The starting design is a 93-residue minibinder against a DUF7848 domain-containing protein from Streptomyces. Its first strand pairs with a target strand, extending the sheet, and two helices add side-chain contacts. Structures and changes in binding are all predicted here, and none is measured.

Target, possibly one domain of the protein: MRYVKHRITEHPDTDVTFEAKCLHCKWMATPSTEGAAVDVECMSHTGRSGHRGFRRICTSFAMVVREE

Starting binder: ELIAKITQEVIPPDPEEGRPTEGKITVELPDEIATAILNSDGTWILEIPDDASEELRDLLYILGDIGIQQQELNPDMDPDEVLTGIPILYEDN

The two are predicted to dock like this:
């Protein structure tokens, strides 16, 4: 890794958000700050529909801070 | 100080259909955006725009380095778990 003048840290006022969208239909899980809750909804969807493929999405916010 | 929005998308592999893991990381700053794509062989290709700022380039290298470190610490972890199990949240100590 070449020299880096910046660093990254967690943004204190934001949450990490998890989402999942079925690959076989238009169903999607309820977005949640708890990834496990999204996974449970996906398993329930699989049980109802037989659809096993999901696009999993994680969104977060970070602060980029200049080092001196 | 800049605030970056980091979006990680993963489609887990499907061995029965021969589908490899598909992944994308999108990094968005106020005036720019960049995307890294997970190749079918499990490597990441960083597509840095020709006009990317130094801040964006540094951020992309930092995120790549974090991913490599997580893989080295957890060699049995699937690549898609690295993406979803590493929030791009770490603290400068």
């Amino acid at each position: 890794m070449r020299y880096v003048k910046h660093r990254i840290t967690e943004h204190p006022d934001t949450d990490v958000t998890f989402e999942a969208k079925c690959l076989h239909c238009k169903w999607m899980a309820t977005p949640s700050t708890e990834g496990a809750a999204v996974d449970v909804e996906c398993m329930s969807h699989t049980g109802r529909s037989g659809h096993r493929g999901f696009r999993r999405i994680c969104t977060s916010f970070a602060m980029v801070v200049r080092e001196e | 100080e800049l605030i970056a929005k980091i979006t990680q998308e993963v489609i887990p592999p499907d061995p029965e259909e021969g589908r490899p893991t598909e992944g994308k990381i999108t990094v968005e700053l106020p005036d720019e955006i960049a995307t890294a794509i997970l190749n079918s062989d499990g490597t990441w290709i960083l597509e840095i725009p020709d006009d990317a700022s130094e801040e964006l380039r540094d951020l992309l290298y930092i995120l790549g380095d974090i991913g490599i470190q997580q893989q080295e610490l957890n060699p049995d972890m699937d690549p898609d778990e690295v993406l979803t199990g590493i929030p791009i949240l770490y603290e400068d100590n």

Binder L2, A4, I6, Q8 and V10 form backbone hydrogen bonds with target V64, A62, S60, C58 and R56, respectively. The binder's first helix lies against target H6, R7 and I8, and its second reaches target R7, I8 and E10. Each candidate carries mutations in the binder and is compared with the template, meaning the best design so far.

## Candidate 1: E1I/A4E/D92K

Computed against the template, E1I/A4E/D92K is strongly negative for binding. No reliable pose emerges. Binder D92 had a salt bridge with target R7, which lysine would repel, and A4E puts a charge into the paired strand near hydrophobic target V64. Either could matter, while binder E1 only grazed the target.

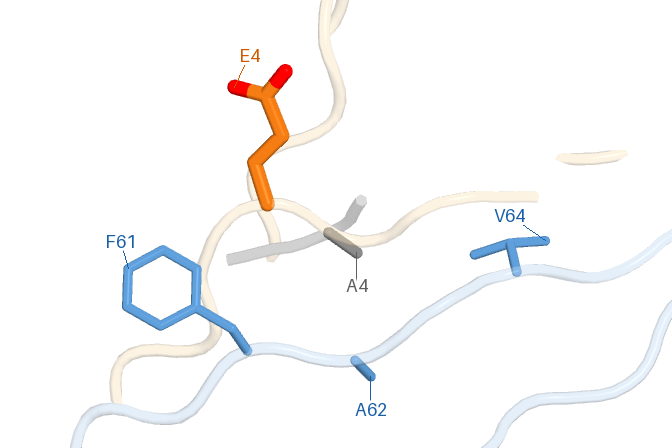
A4E laid onto the earlier pose near target F61, A62 and V64, with the old side chain gray, the new one orange and target residues blue. Only one of the repeated predictions is pictured each time, with dashes for its possible hydrogen bonds; a bond that most other predictions lack is treated as absent in the text.

## Candidate 2: A4L/E55Y/L89Y

A4L/E55Y/L89Y makes the binder less sticky in the prediction. Binder L4 adds contact with target V64, but Y55 largely gives up the glutamate's contact with target H6, and position 89 still has no steady partner. The pose shifts, and despite new contacts elsewhere, binder I3 leaves target F61 and binder D58 leaves target H6.

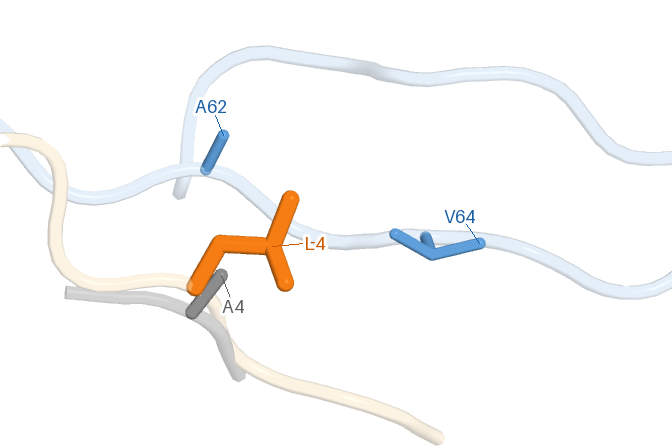
A4L beside target A62 and V64.

## Candidate 3: V10S/I11E

For V10S/I11E, predicted binding shows a loss relative to the template. Binder S10 keeps the backbone bond to target R56. Binder E11 still lies against target L23 and R55 and gains a salt bridge with R55, but binder E9 loses its own. The new charge pair may simply replace the old one.

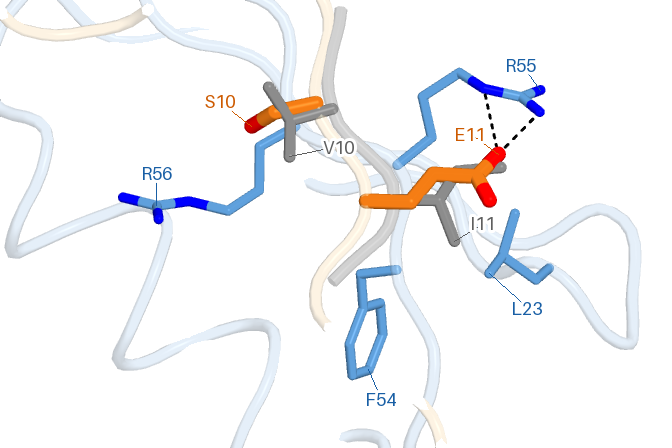
I11E and V10S with target L23, F54, R55 and R56.

## Candidate 4: E1D/K5Q/R19A

Predicted affinity decreases after E1D/K5Q/R19A, and the binder has no convincing placement. Binder E1 and R19 were marginal contacts, whereas binder K5 rested on target T59 and F61. Losing lysine's long hydrocarbon stem is a plausible cause, though the mutations are not separated.

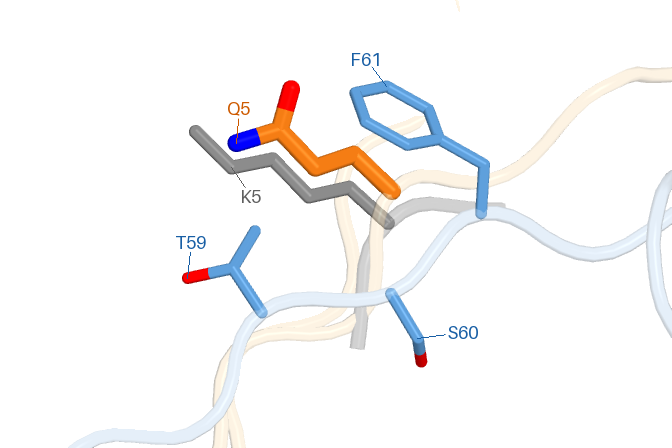
K5Q near target T59, S60 and F61.

## Candidate 5: L2F/I3Q/I88Q

L2F/I3Q/I88Q leaves modelled affinity about the same. Binder F2 holds target V64 as leucine did. Binder Q3 stays against target H11 and F61 and adds a hydrogen bond to H11, while position 88 loses only glancing contacts. These sites seem tolerant, but the template stays.

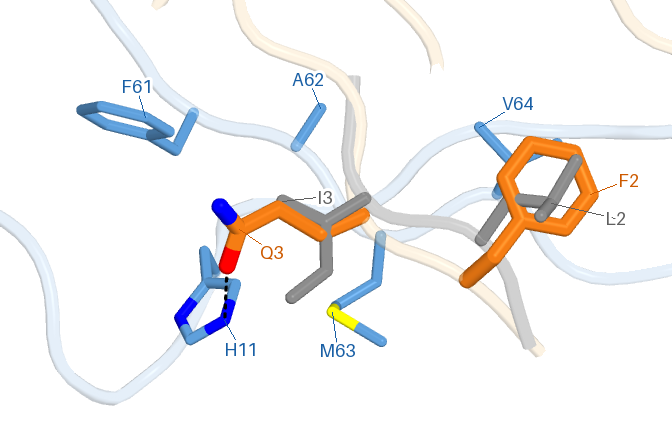
I3Q and L2F with target H11, F61, A62, M63 and V64.

## Candidate 6: A4R/Y61N

A4R/Y61N computes as strongly negative for binding, with no dependable pose. Binder Y61 had no steady target contact, so suspicion falls on the long, charged arginine where alanine paired with target A62. An effect of Y61N on the binder's own helix is also possible.

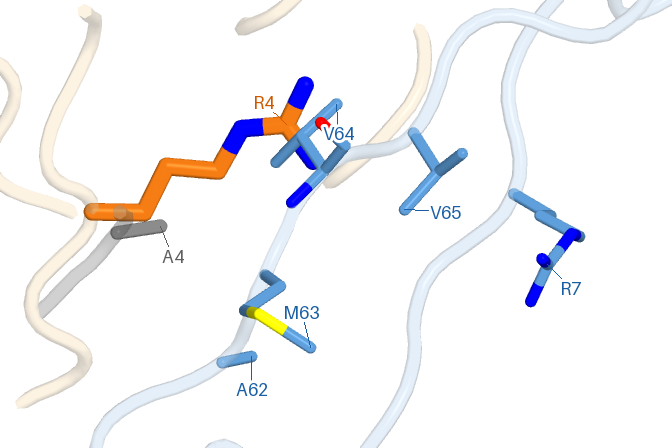
A4R laid onto the earlier pose near target R7, A62, M63, V64 and V65.

## Candidate 7: I11E/L59V/P87L

I11E/L59V/P87L renders the binder stickier in the model. Binder P87 only brushed target V16, but leucine packs against target V16 and C58. Binder V59 keeps leucine's contacts with target I8 and V64, and binder E11 again takes over the salt bridge to target R55. Elsewhere, binder P12 gains target L23 and G53, and binder E54 pairs with target R66.

Since I11E also appeared in a losing candidate, the added hydrophobic contact at position 87 is an attractive, unproven explanation. All three mutations enter the template.

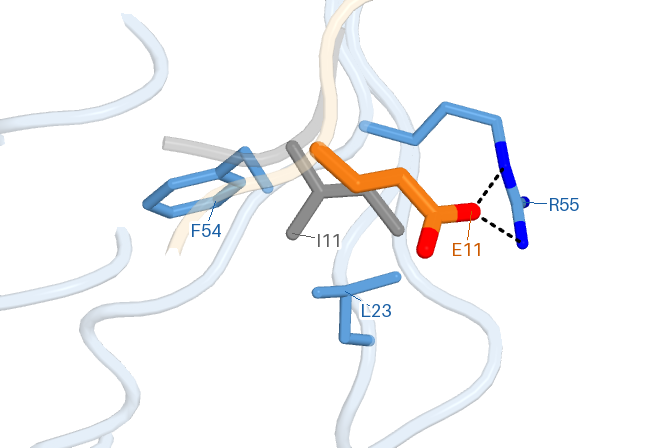
I11E with target L23, F54 and R55.

## Candidate 8: E9Q/V10A/L87E

With E9Q/V10A/L87E, predicted binding suffers a large loss and the pose becomes uncertain. L87E puts a carboxylate where leucine covered target V16 and C58, probably a poor match for that nonpolar patch. The other mutations alter binder residues that touched target I57 and paired with target R56, so they may contribute.

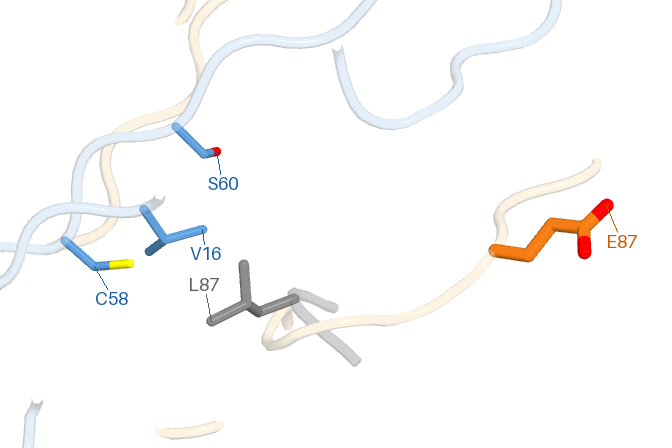
L87E laid onto the earlier pose near target V16, C58 and S60.

## Candidate 9: D58E/L63N

Expected affinity drops sharply following D58E/L63N, and no trustworthy complex forms. Binder D58 hydrogen-bonded to target H6 and to the backbone of target K5 and H6, an arrangement that an extra methylene could spoil. L63N also makes a hydrophobic contact with target I8 polar.

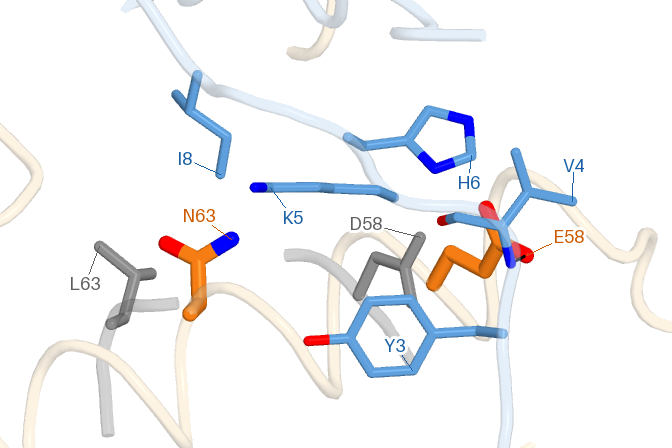
D58E and L63N near target Y3, V4, K5, H6 and I8.

## Candidate 10: K5N/L87F

K5N/L87F severely compromises predicted affinity, leaving no clear pose. Asparagine may be too short to replace binder K5 across target T59 and F61. Phenylalanine keeps position 87 hydrophobic, but its rigid ring might not fit against target V16 and C58.

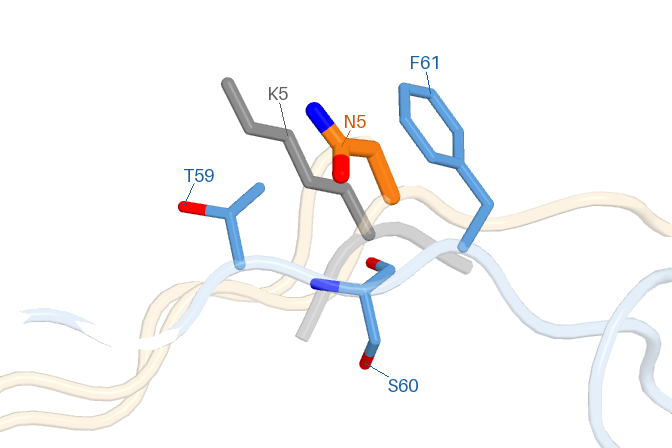
K5N near target T59, S60 and F61.

## Candidate 11: Q8M/E91R

The computed result for Q8M/E91R is strongly positive for binding. Binder E91 sat close to target E10, acid against acid. Arginine turns that into a salt bridge and also packs against target V16. Binder M8 simply keeps the backbone bond to target C58, so the charge reversal is the likelier cause, though it is not tested alone. Both mutations are carried forward.

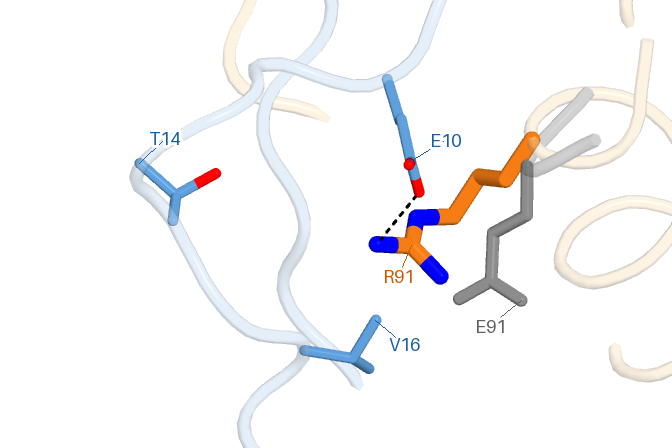
E91R with target E10, T14 and V16.

## Candidate 12: E1I/A4L

E1I/A4L makes the modelled binder much less sticky. Binder position 1 touches target M63 either way, and binder L4 adds packing against target A62 and V64. However, binder I3 loses target F61, and binder P12 loses target G53 and F54. The extra bulk may lever the strand out of its seat.

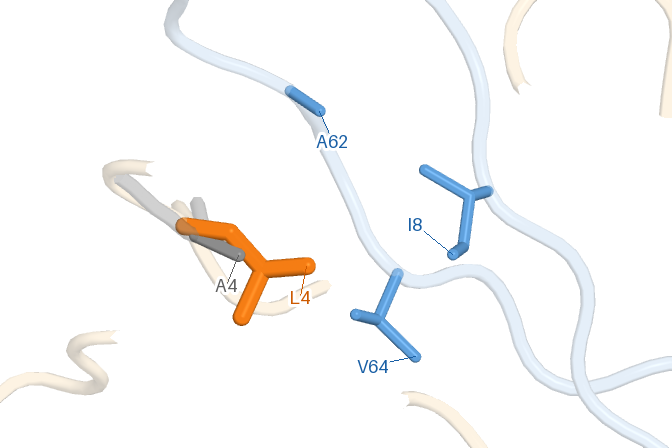
A4L with target I8, A62 and V64.

## Candidate 13: A4V/R91K

Predicted binding for A4V/R91K falls far below the template's. Binder V4 touches target A62 and V64, and binder I3 again loses target F61, suggesting that even valine is too big. Binder K91 preserves the salt bridge to target E10 but lacks arginine's contact with target V16.

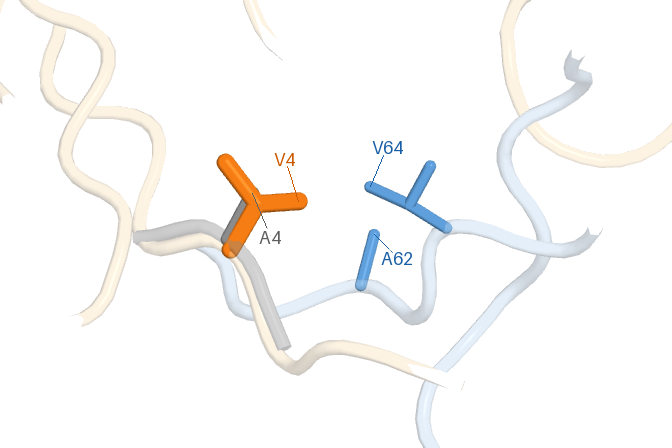
A4V beside target A62 and V64.

## Candidate 14: A4M/M8Y

Computed affinity decreases greatly with A4M/M8Y. Binder Y8 retains the backbone bond to target C58, and binder M4 reaches target I8, A62 and V64. Yet binder I3 and P12 lose the same contacts as with E1I/A4L, so a flexible side chain apparently does not relieve the crowding.

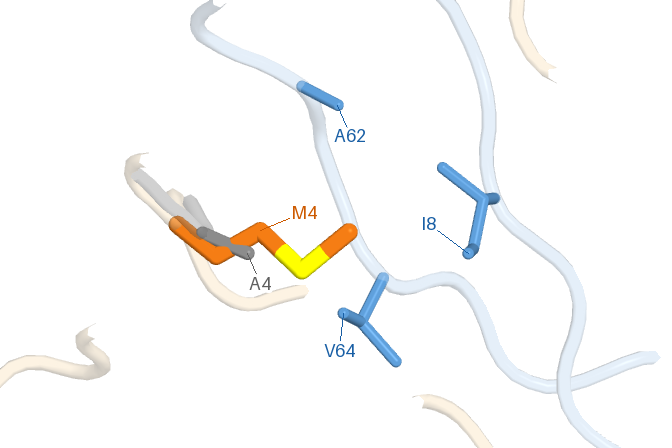
A4M with target I8, A62 and V64.

## Candidate 15: A4S/K5R

A4S/K5R badly weakens predicted affinity, and the binder finds no reliable position. Both changes look conservative. Serine may bring an unsatisfied hydroxyl next to target A62, or arginine may fit target T59 and F61 less well than lysine. Size at binder position 4 hardly explains this one.

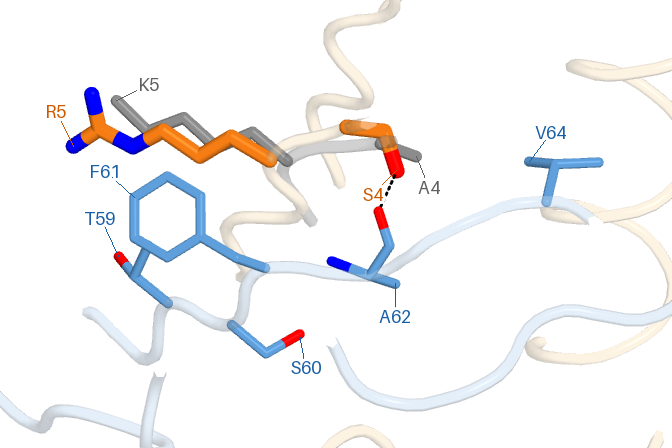
K5R and A4S near target T59, S60, F61, A62 and V64.

## Candidate 16: E1Y/T7F/E11R

Against the template, E1Y/T7F/E11R computes as negative for binding. Binder Y1 stays on target M63, and binder F7 firms up a faint contact with target T59. Binder R11, however, loses glutamate's packing and salt bridge with target R55, as like charges would suggest. Binder E9 recovers its bridge to R55, apparently without making up the difference.

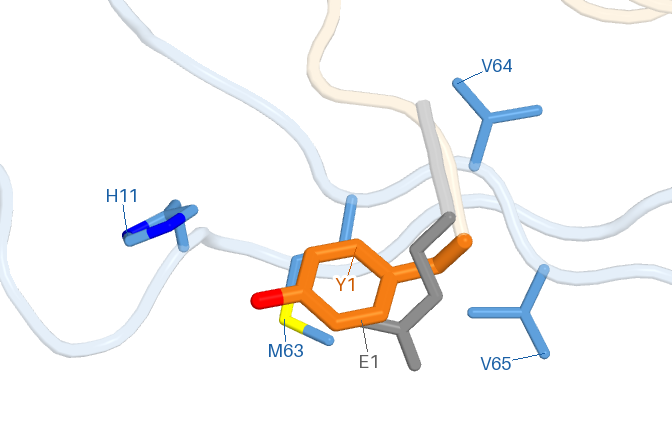
E1Y with target H11, M63, V64 and V65.

## Candidate 17: A4H/D80N/R91K

A4H/D80N/R91K leaves the binder far less sticky in the prediction, with no credible pose. Histidine puts a ring at binder position 4, D80N removes the charge that paired with target R56, and R91K alters the contact with target E10 and V16. The cost cannot be divided among them.

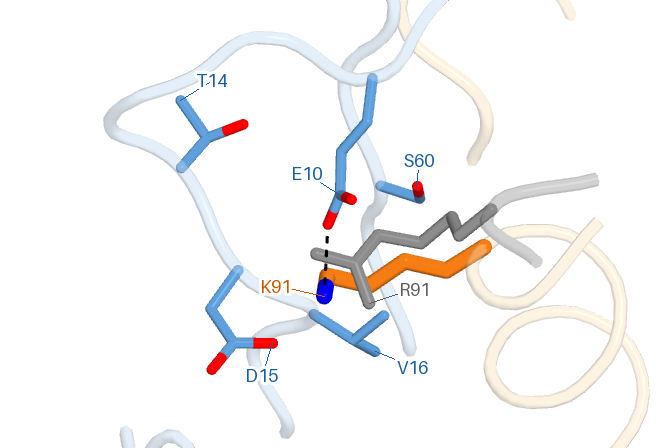
R91K near target E10, T14, D15, V16 and S60.

## Candidate 18: A4I/Y90A

For A4I/Y90A, the modelled result is a large loss of binding. Binder I4 touches target A62 and V64, while binder I3 and P12 again lose contacts. Binder Y90 packed against target I8 and A62 and hydrogen-bonded to target S60, and alanine can do almost none of that. Both mutations plausibly hurt.

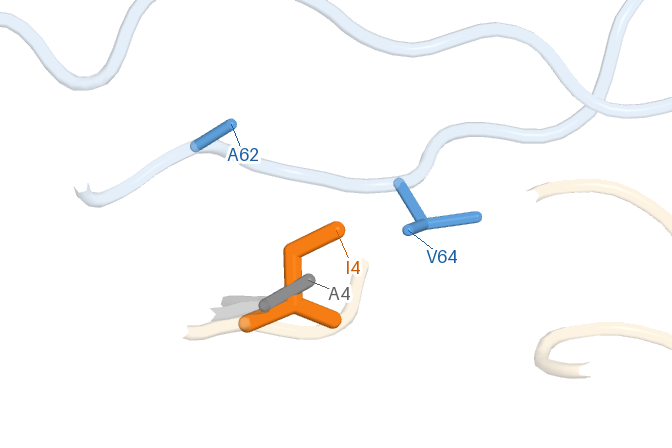
A4I beside target A62 and V64.

## Candidate 19: V10S/E72K

Predicted affinity increases following V10S/E72K. Binder S10 keeps the backbone bond to target R56, and position 72 has no steady target contact before or after. Elsewhere, binder P15 gains target L23 and binder L87 gains target F18, while binder P12 loses target F54. The mutated residues' contacts do not explain the gain, and V10S was earlier part of a loss. Both mutations are kept.

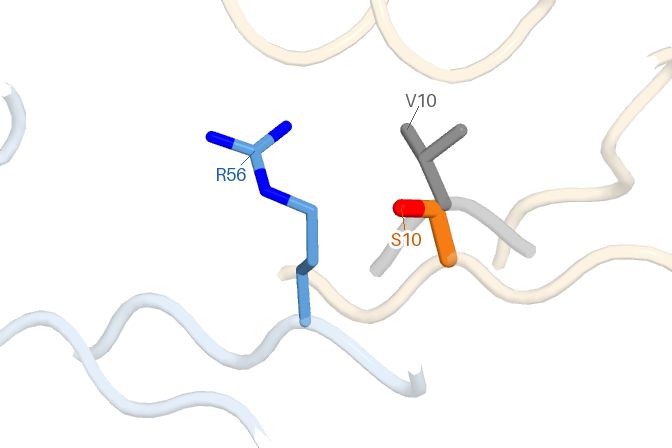
V10S beside target R56.

## The final design

The best design overall carries Q8M/V10S/I11E/L59V/E72K/P87L/E91R. It is predicted to bind far better than the start, with a confidently modelled interface.

Final binder: ELIAKITMESEPPDPEEGRPTEGKITVELPDEIATAILNSDGTWILEIPDDASEELRDVLYILGDIGIQQQKLNPDMDPDEVLTGILILYRDN

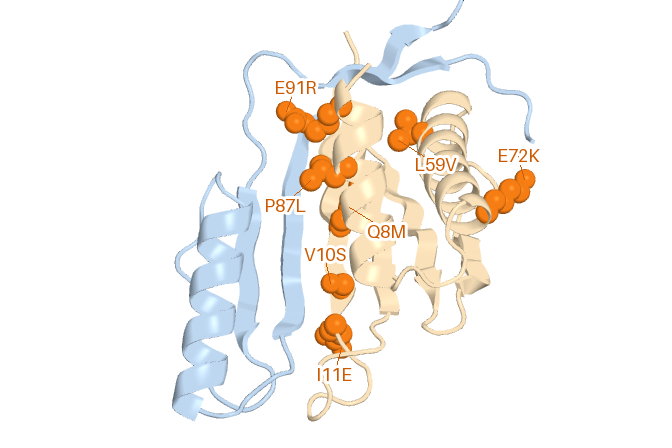
The whole final complex, with the target pale blue, the binder pale orange and side chains that differ from the start as orange spheres.

## What this target wants

The predictions favor a binder strand paired along target R56 to V64, with alanine at binder position 4 and lysine at position 5, lying across target T59 and F61. Every candidate changing either does worse, although always alongside other mutations. Bulk at position 4 looks especially deceptive: whenever a pose survives, it adds local packing while binder I3 loses target F61.

On the helices, the predictions favor hydrophobic side chains around target I8, supplied by binder V59, I62, L63 and Y90, with the tyrosine also bonding to target S60. They favor a short acid at binder position 58 for target H6, and leucine at 87 for target V16, F18 and C58.

The favored charges are complementary: binder R91 against target E10, and binder E11, D80 and E54 against target R55, R56 and R66. The things to avoid are like charges at those pairs, polar replacements in the hydrophobic patches, and added contacts that unseat the paired strand.